Student: The target is a bacterial acetyltransferase, with this sequence: MLETARLLLTPLTLEEDAAALFAIQSDPVVMRYWNHAPWTDLVQARDAIVADQAAQADGTLWKLGIRERDSGALVGTCMLFAVERDSRRGEIGYNLAASAQGKGYMTEALDGFIRHLFTVRGLRRLEAEIDPRNAASAKLLLRLGFQQEGLLRERWVVDGEISDSALYGLLAEDFQRARPAA

The starting binder is a nanobody: EVQLVESGGGVVQPGRSLRLSCAASGFTFSKDPMHWVRQAPGKGLEWIGNIDPDGDKNYNPSLKSLVTISRDDSTNTLYLQMNSLRAEDTAIYYCAKFSIDYGGSRGYAFEFYWGKGTLVTVSS

Backbone model:
């Protein structure tokens, strides 16, 4: 469990989170730049939580629900995956419910999550891949100290739409410089 | 067509053992990880564990001491051994085949194939 000023970052559970996760992942605004279509059936949320449990048990995923501290409401998720143990690097992913956007929540959540990854888990480098048209995500990554390191042309085809990927990297020392501890 | 058919469920007394089987067809069983999942009445799905093609096993920590997963690649069969059964182990038990493809920070995709399930009732 990780805590921030307004948020709790805790594992997802089937009993509490399937409906809320479905609401987030079925929203075409939230899913606009993702590599798959929005969900259309609650079973997809239940299947995802089961798959996440399996991947976390074998060490290939670490995923947390982002919750408002006061209400307990699930407002988003963040995750670490594609971990390269010897190089001490991994990739992050995240999303936020449309109703929770514009409150600084994702910056706050990822600041806590990334700080834990560098200081407790001993990672030295994080990576992120976004659609370059996703200006909000690009600004977020830059604010957290990420730097764009590449562009992969036509990396995805989702429902017939071709899109590029922008690749971002973050070193632990760049994060400390951009987001010094208080 | 991927098909997964569970068997071996039934009514058992608390403290007894039970072995479930899952017959698999329609894919190369020996090359895929296989999973057991259960759903208790009125509850969500709970992942029990998996077994990789190499025989490596991972278990839900809350169930690790109660279950053993094995596979027989010569018969395309997945097994779940459950010991010291309790009333709370009453559930429909499913075998599953799934994979996750993480597409960077843009999310991930997955495919799921489930069996029909086999009911295990633990009651005196």
């Amino acid at each position: 469990m990780l805590e921030t000023a307004r948020l709790l970052l805790t594992p997802l559970t089937l009993e509490e989170d399937a409906a809320a996760l479905f609401a987030i992942q079925s929203d075409p605004v939230v899913m606009r730049y993702w590599n798959h279509a929005p969900w259309t059936d609650l079973v997809q949320a239940r299947d995802a939580i089961v798959a996440d449990q399996a991947a976390q048990a074998d060490g290939t995923l670490w995923k947390l629900g982002i919750r408002e501290r006061d209400s307990g409401a699930l407002v988003g998720t963040c995750m670490l995956f594609a971990v390269e143990r010897d190089s001490r690097r991994g990739e992050i992913g995240y999303n936020l419910a449309a109703s929770a956007q514009g409150k600084g929540y994702m910056t706050e959540a990822l600041d806590g999550f990334i700080r834990h990854l560098f200081t407790v888990r001993g990672l030295r480098r994080l990576e992120a891949e976004i659609d370059p048209r996703n200006a909000a995500s690009a600004k977020l990554l830059l604010r957290l100290g990420f730097q764009q390191e590449g562009l992969l042309r036509e990396r995805w085809v989702v429902d017939g739409e071709i899109s590029d990927s922008a690749l971002y990297g973050l070193l632990a020392e760049d994060f400390q410089r951009a987001r010094p501890a208080a | 067509e991927v098909q997964l058919v569970e068997s071996g469920g039934g009514v058992v007394q608390p403290g007894r053992s039970l072995r479930l089987s899952c017959a698999a067809s329609g894919f190369t069983f020996s090359k895929d990880p296989m999973h057991w999942v259960r759903q208790a009445p009125g509850k969500g799905l709970e992942w029990i564990g998996n077994i990789d093609p190499d025989g490596d096993k991972n278990y839900n920590p809350s169930l690790k001491s109660l279950v053993t997963i094995s596979r027989d690649d010569s018969t395309n069969t997945l097994y779940l051994q459950m010991n010291s059964l309790r009333a709370e182990d009453t559930a429909i038990y499913y075998c599953a085949k799934f994979s996750i493809d993480y597409g960077g920070s843009r999310g991930y995709a997955f495919e799921f194939y489930w069996g029909k399930g086999t009911l295990v009732t633990v009651s005196s």

Where does it sit?

Tutor: Against an alanine-rich target helix, with its CDR3 loop reaching into neighbouring loops and strands. All structures and binding outcomes here come from computation, not measurement. Numbering runs sequentially along each chain, without an antibody scheme.

Student: Evaluate binder phenylalanine 110 to asparagine: better, worse or equivalent? The ring rests on target Ala48.

Tutor: A worse binder than the start, by prediction. No reliable pose emerges, so I can only infer that a polar amide replaces that nonpolar contact poorly.

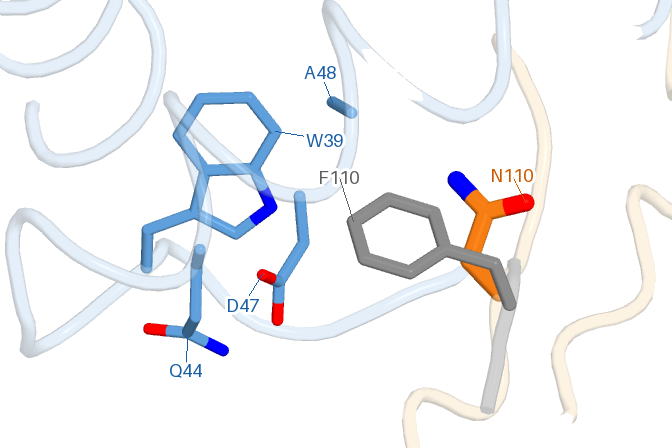
Phenylalanine 110 to asparagine, with the old side chain gray, the new one orange, and target Trp39, Asp47 and Ala48 blue. In every panel, a dashed line is a polar contact in that particular model; the description keeps to bonds found in a majority of the models.

Student: Binder Tyr102 lies against target Leu61 and Phe81. Does tyrosine 102 to alanine outperform the running best?

Tutor: No, it is predicted to underperform. Its placement is uncertain, but a methyl group probably cannot reach those hydrophobic partners.

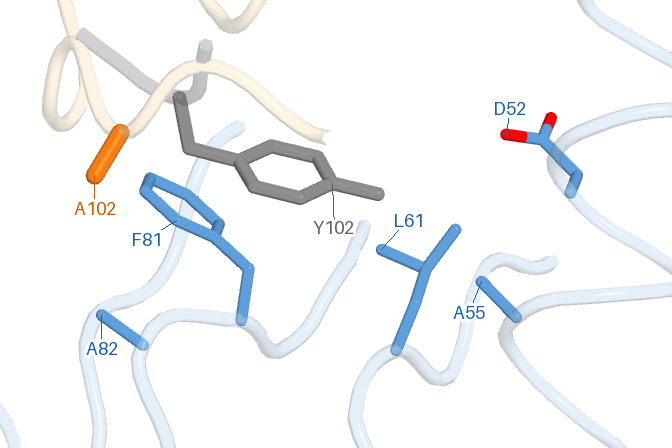
Tyrosine 102 to alanine, with target Leu61 and Phe81.

Student: Where does tyrosine 108 to leucine stand? The tyrosine touches target Met79 and hydrogen-bonds to Asp52, Lys63 and, through its backbone, His36.

Tutor: Behind the running best in the predictions, with no dependable pose. Leucine is hydrophobic but lacks both ring and hydroxyl, and either may matter.

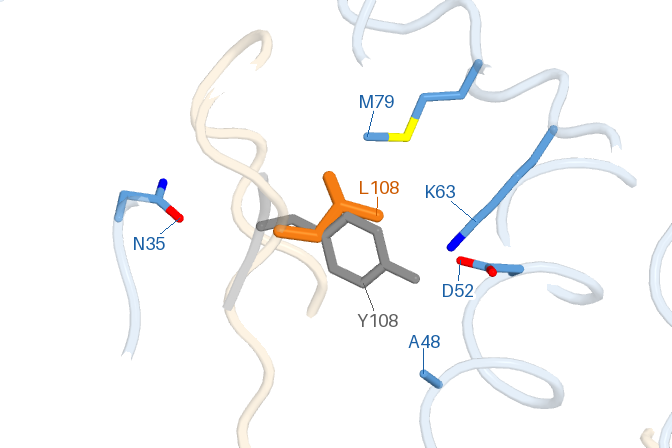
Tyrosine 108 to leucine, with target Asp52, Lys63 and Met79.

Student: Evaluate tyrosine 108 to histidine, starting from those same contacts.

Tutor: A worse predicted binder, whose contacts are unresolved. Histidine is aromatic and polar, but perhaps too short to reach tyrosine's partners.

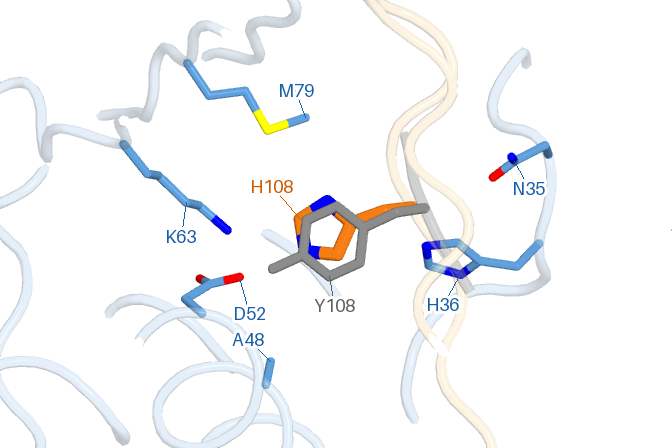
Tyrosine 108 to histidine, with target His36, Asp52 and Lys63.

Student: Does tyrosine 108 to glutamine, at that same spot, outperform the running best?

Tutor: No, it is expected to underperform, and it cannot be placed reliably. Hydrogen-bonding ability alone seems insufficient, so tyrosine's combination of size, rigidity and polar tip may be what fits.

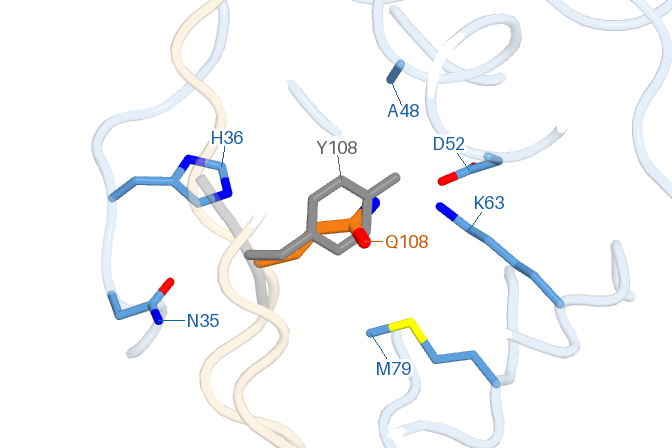
Tyrosine 108 to glutamine, with target Asp52, Lys63 and Met79.

Student: One design combines isoleucine 100 to tryptophan, tyrosine 102 to aspartate, serine 105 to asparagine and arginine 106 to isoleucine. Ile100 touches target Ala51, Tyr102 meets target Leu61 and Phe81, and Ser105 hydrogen-bonds to target Glu129. Arg106 forms a salt bridge with target Asp131, leans on Glu129, Ile130 and Trp156, and hydrogen-bonds to Tyr33, Asn35 and Ser163 through Ser165. Where does it stand?

Tutor: Far behind, by prediction, with no trustworthy pose. No single mutation can be blamed, and the start remains the running best.

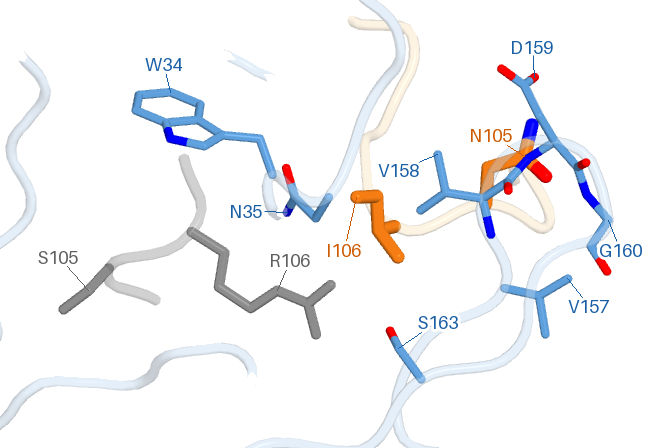
Arginine 106 to isoleucine and serine 105 to asparagine, laid onto the earlier pose, with target Trp34, Asn35 and Ser163.

Student: Evaluate tyrosine 102 to isoleucine, where the ring meets target Leu61 and Phe81.

Tutor: Computed to be worse, with its position unsettled. Hydrophobicity apparently isn't enough, and a short, branched side chain may lack the reach.

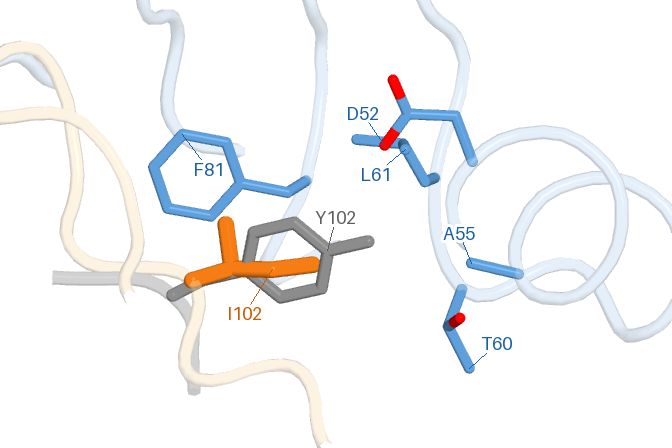
Tyrosine 102 to isoleucine, with target Leu61 and Phe81.

Student: Binder Phe98 covers target Ala51 and Ala54. Does phenylalanine 98 to methionine outperform the running best?

Tutor: No, it underperforms in the predictions. There is no firm pose to inspect, but flexible methionine may cover those alanines less snugly.

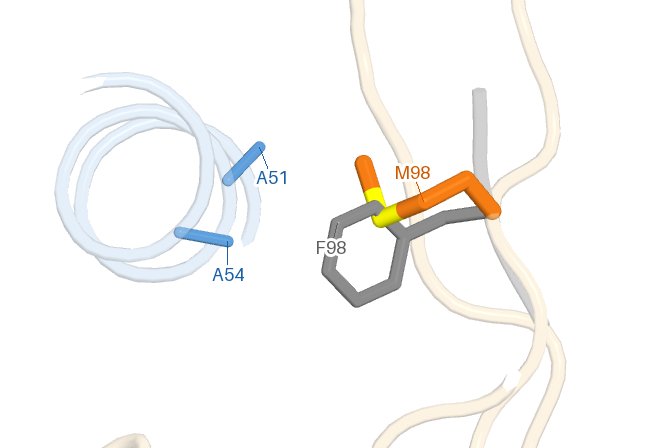
Phenylalanine 98 to methionine, laid onto the earlier pose, with target Ala51 and Ala54.

Student: Where does arginine 106 to glycine stand? The arginine has that hydrogen-bond network and the salt bridge to target Asp131.

Tutor: Ahead, by prediction, so it becomes the running best. Gly106 only grazes target Asn35, to which binder Gly103 gains a backbone hydrogen bond, while binder Ser105 and Tyr108 lose hydrogen bonds. These contacts don't explain the gain. Perhaps accommodating a bulky, charged arginine costs more than its bonds repay.

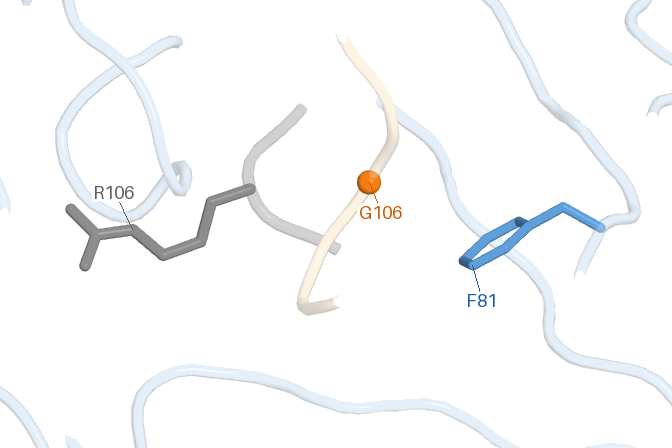
Arginine 106 to glycine, with the old binder laid onto the new pose near target Phe81.

Student: Evaluate phenylalanine 112 to leucine. The ring now rests on target Asp47.

Tutor: A far worse predicted binder, with no credible placement. The broad ring may brace the binder against the helix in a way leucine cannot.

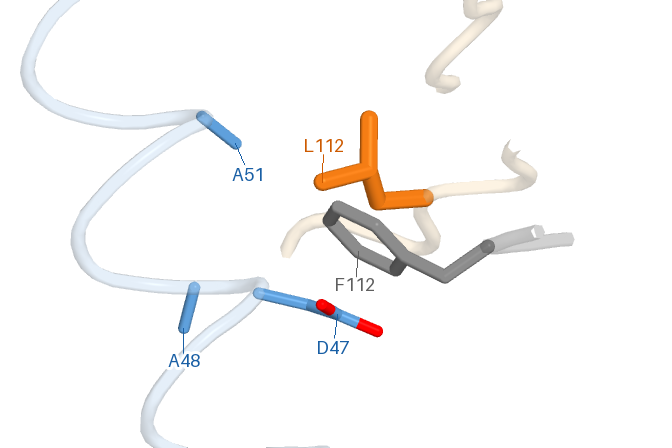
Phenylalanine 112 to leucine, with target Asp47, Ala48 and Ala51.

Student: Binder Gly106 just brushes target Asn35. Does glycine 106 to methionine outperform the running best?

Tutor: No, predicted performance is on par, so glycine stays. Methionine nestles against target Trp34, Met79, Gly93 and Tyr94. There is room, but ordering a flexible side chain may offset the added packing.

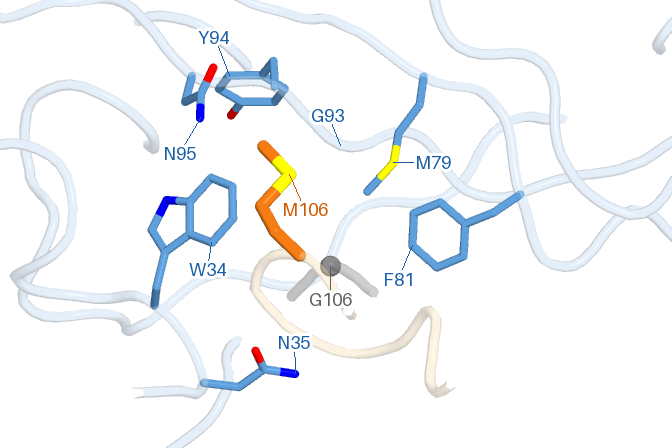
Glycine 106 to methionine, with target Trp34, Met79, Gly93 and Tyr94.

Student: Where does alanine 109 to histidine stand? The alanine hardly reaches target Ala51.

Tutor: Ahead in the predictions, and it is carried forward. His109 lies against target Asn35 and His36, hydrogen-bonding to the former, and binder Ile100 gains contact with target Ala54 and Ala55. A polar ring plausibly suits this polar stretch of loop.

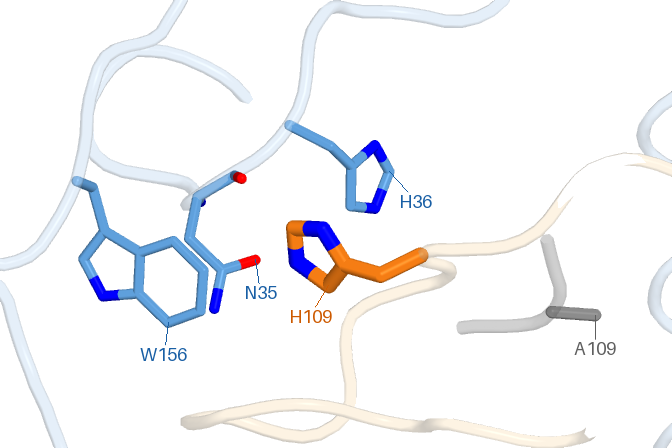
Alanine 109 to histidine, with the old binder laid onto the new pose near target Asn35 and His36.

Student: Evaluate aspartate 52 to asparagine in the binder's CDR2. The aspartate has no lasting target contact.

Tutor: Predicted to be worse, so it is dropped. Asparagine makes no lasting contact either, and binder Ile100 loses target Ala54 and Ala55. The effect looks indirect, and its cause is unclear.

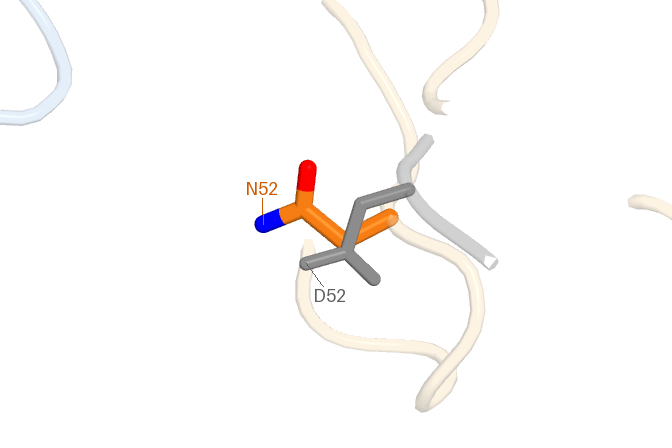
Binder aspartate 52 to asparagine, with no target residue close enough to draw.

Student: Another design combines aspartate 52 to asparagine, phenylalanine 98 to leucine, glycine 106 to arginine and phenylalanine 110 to proline. Beforehand, binder Asp52 has no stable partner, Phe98 covers target Val50, Ala51 and Ala54, Gly106 skims target Trp34, Met79 and Phe81, and Phe110 touches target Ala51. Does it outperform the running best?

Tutor: Yes, it is predicted to, and all four mutations carry forward. The pose shifts. Asn52 hydrogen-bonds to target Ala57's backbone, Leu98 covers target Ala54 and Ala55, and Pro110 meets target Ala51, Ala55 and Leu61. Arg106 regains its salt bridge to target Asp131. Binder Pro33 and His35 engage target Asp58 as binder Asn58 releases it, and binder Trp47 loses target Val50 and Gln53.

The new seating may explain why Asn52, unfavorable alone, is now accommodated, but no single mutation earns the credit.

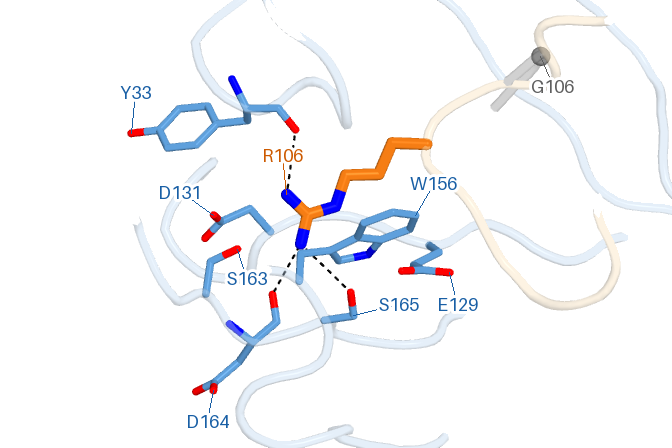
Glycine 106 to arginine, with the old binder laid onto the new pose near target Tyr33, Asp131 and Trp156.

Student: Where does arginine 106 to serine stand? Besides that salt bridge, the arginine touches target Ile130 and Trp156 and hydrogen-bonds to Tyr33, Asp164 and Ser165.

Tutor: Ahead, as computed, making it the running best. Ser106 rests on target Trp34 and forms backbone-to-backbone hydrogen bonds with Tyr94 and Glu129. Binder Asn50 and Asn52 rearrange their contacts around target Ala57 and Asp58. A smaller, uncharged residue may let the loop settle against the strands.

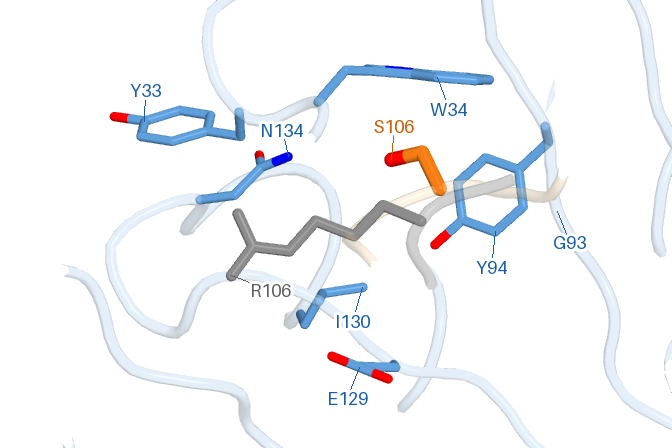
Arginine 106 to serine, with target Trp34, Tyr94 and Glu129.

Student: Evaluate serine 106 to asparagine, starting from those contacts.

Tutor: Equivalent, by prediction, so serine stays. Asparagine keeps the contact with target Trp34 but not the backbone bonds, which suggests those bonds are dispensable.

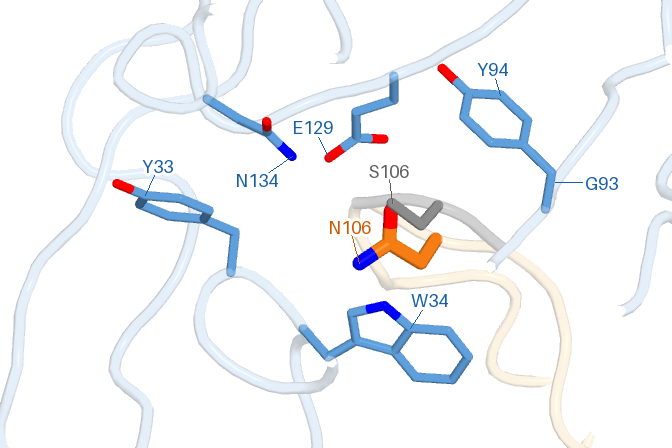
Serine 106 to asparagine, with target Trp34, Tyr94 and Glu129.

Student: Binder Phe112 now spans target Val50, Ala51 and Ala54. In this setting, does phenylalanine 112 to leucine outperform the running best?

Tutor: No, it is modelled as underperforming. Leucine retains only target Ala51, and despite new hydrogen bonds elsewhere, binder His35, Leu45 and Asn50 lose packing against the helix. The ring's breadth seems useful in both poses.

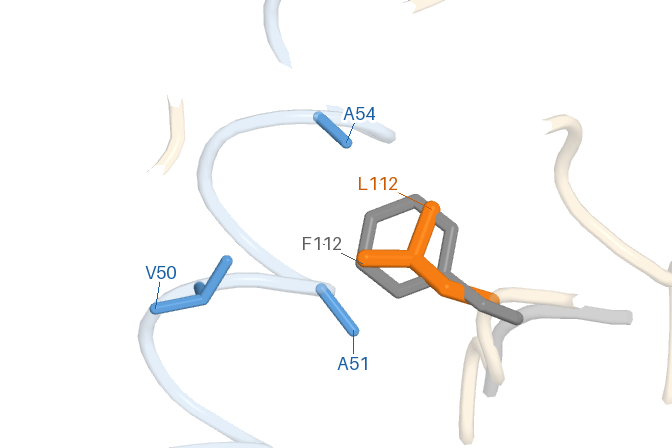
Phenylalanine 112 to leucine, with target Val50, Ala51 and Ala54.

Student: Where does tyrosine 102 to arginine stand? The tyrosine now leans on target Phe81.

Tutor: Level with the running best in the predictions, so tyrosine stays. Arg102 forms salt bridges with target Glu91 and Glu129, touches Trp156 and makes a backbone hydrogen bond to Asn35. Losing target Phe81 and approaching the target's positive Arg155 may cancel those gains.

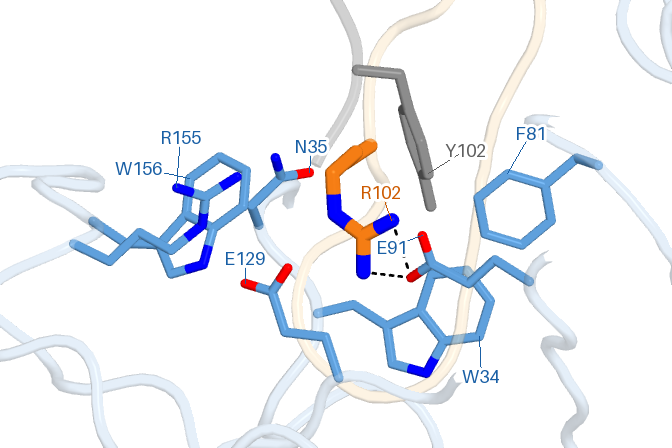
Tyrosine 102 to arginine, with target Phe81, Glu91, Glu129 and Arg155.

Student: Which design is best overall?

Tutor: The one carrying Asn52, Leu98, Ser106, His109 and Pro110: EVQLVESGGGVVQPGRSLRLSCAASGFTFSKDPMHWVRQAPGKGLEWIGNINPDGDKNYNPSLKSLVTISRDDSTNTLYLQMNSLRAEDTAIYYCAKLSIDYGGSSGYHPEFYWGKGTLVTVSS

It is predicted to bind far better than the start, and its interface is modelled with confidence.

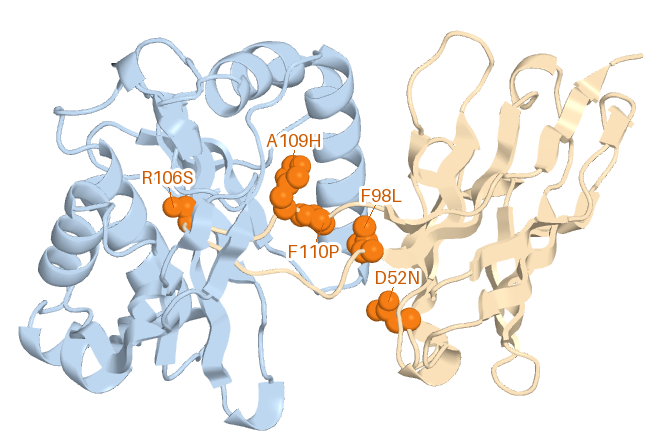
The whole final complex, with the target pale blue, the binder pale orange and side chains that differ from the start as orange spheres.

Student: So what does this target want from a binder?

Tutor: The predictions favor nonpolar cover for the target helix around Val50, Ala51, Ala54 and Ala55, supplied by binder Leu45, Trp47, Leu98, Pro110 and the broad ring of Phe112. Polar binder residues His35, Asn50 and Asn52 surround target Asp58. The binder's Asn52, Leu98 and Pro110 are supported only as a group.

Elsewhere in CDR3, they favor tyrosine at 108, beside target Leu61 and Phe81, and histidine at 109, beside target His36. Position 102 appears to need reach, from tyrosine or arginine, while 106 does well with an uncharged residue such as serine or asparagine.

They disfavor shrinking binder positions 102, 108 or 112, and keeping arginine at 106, however rich its contacts look.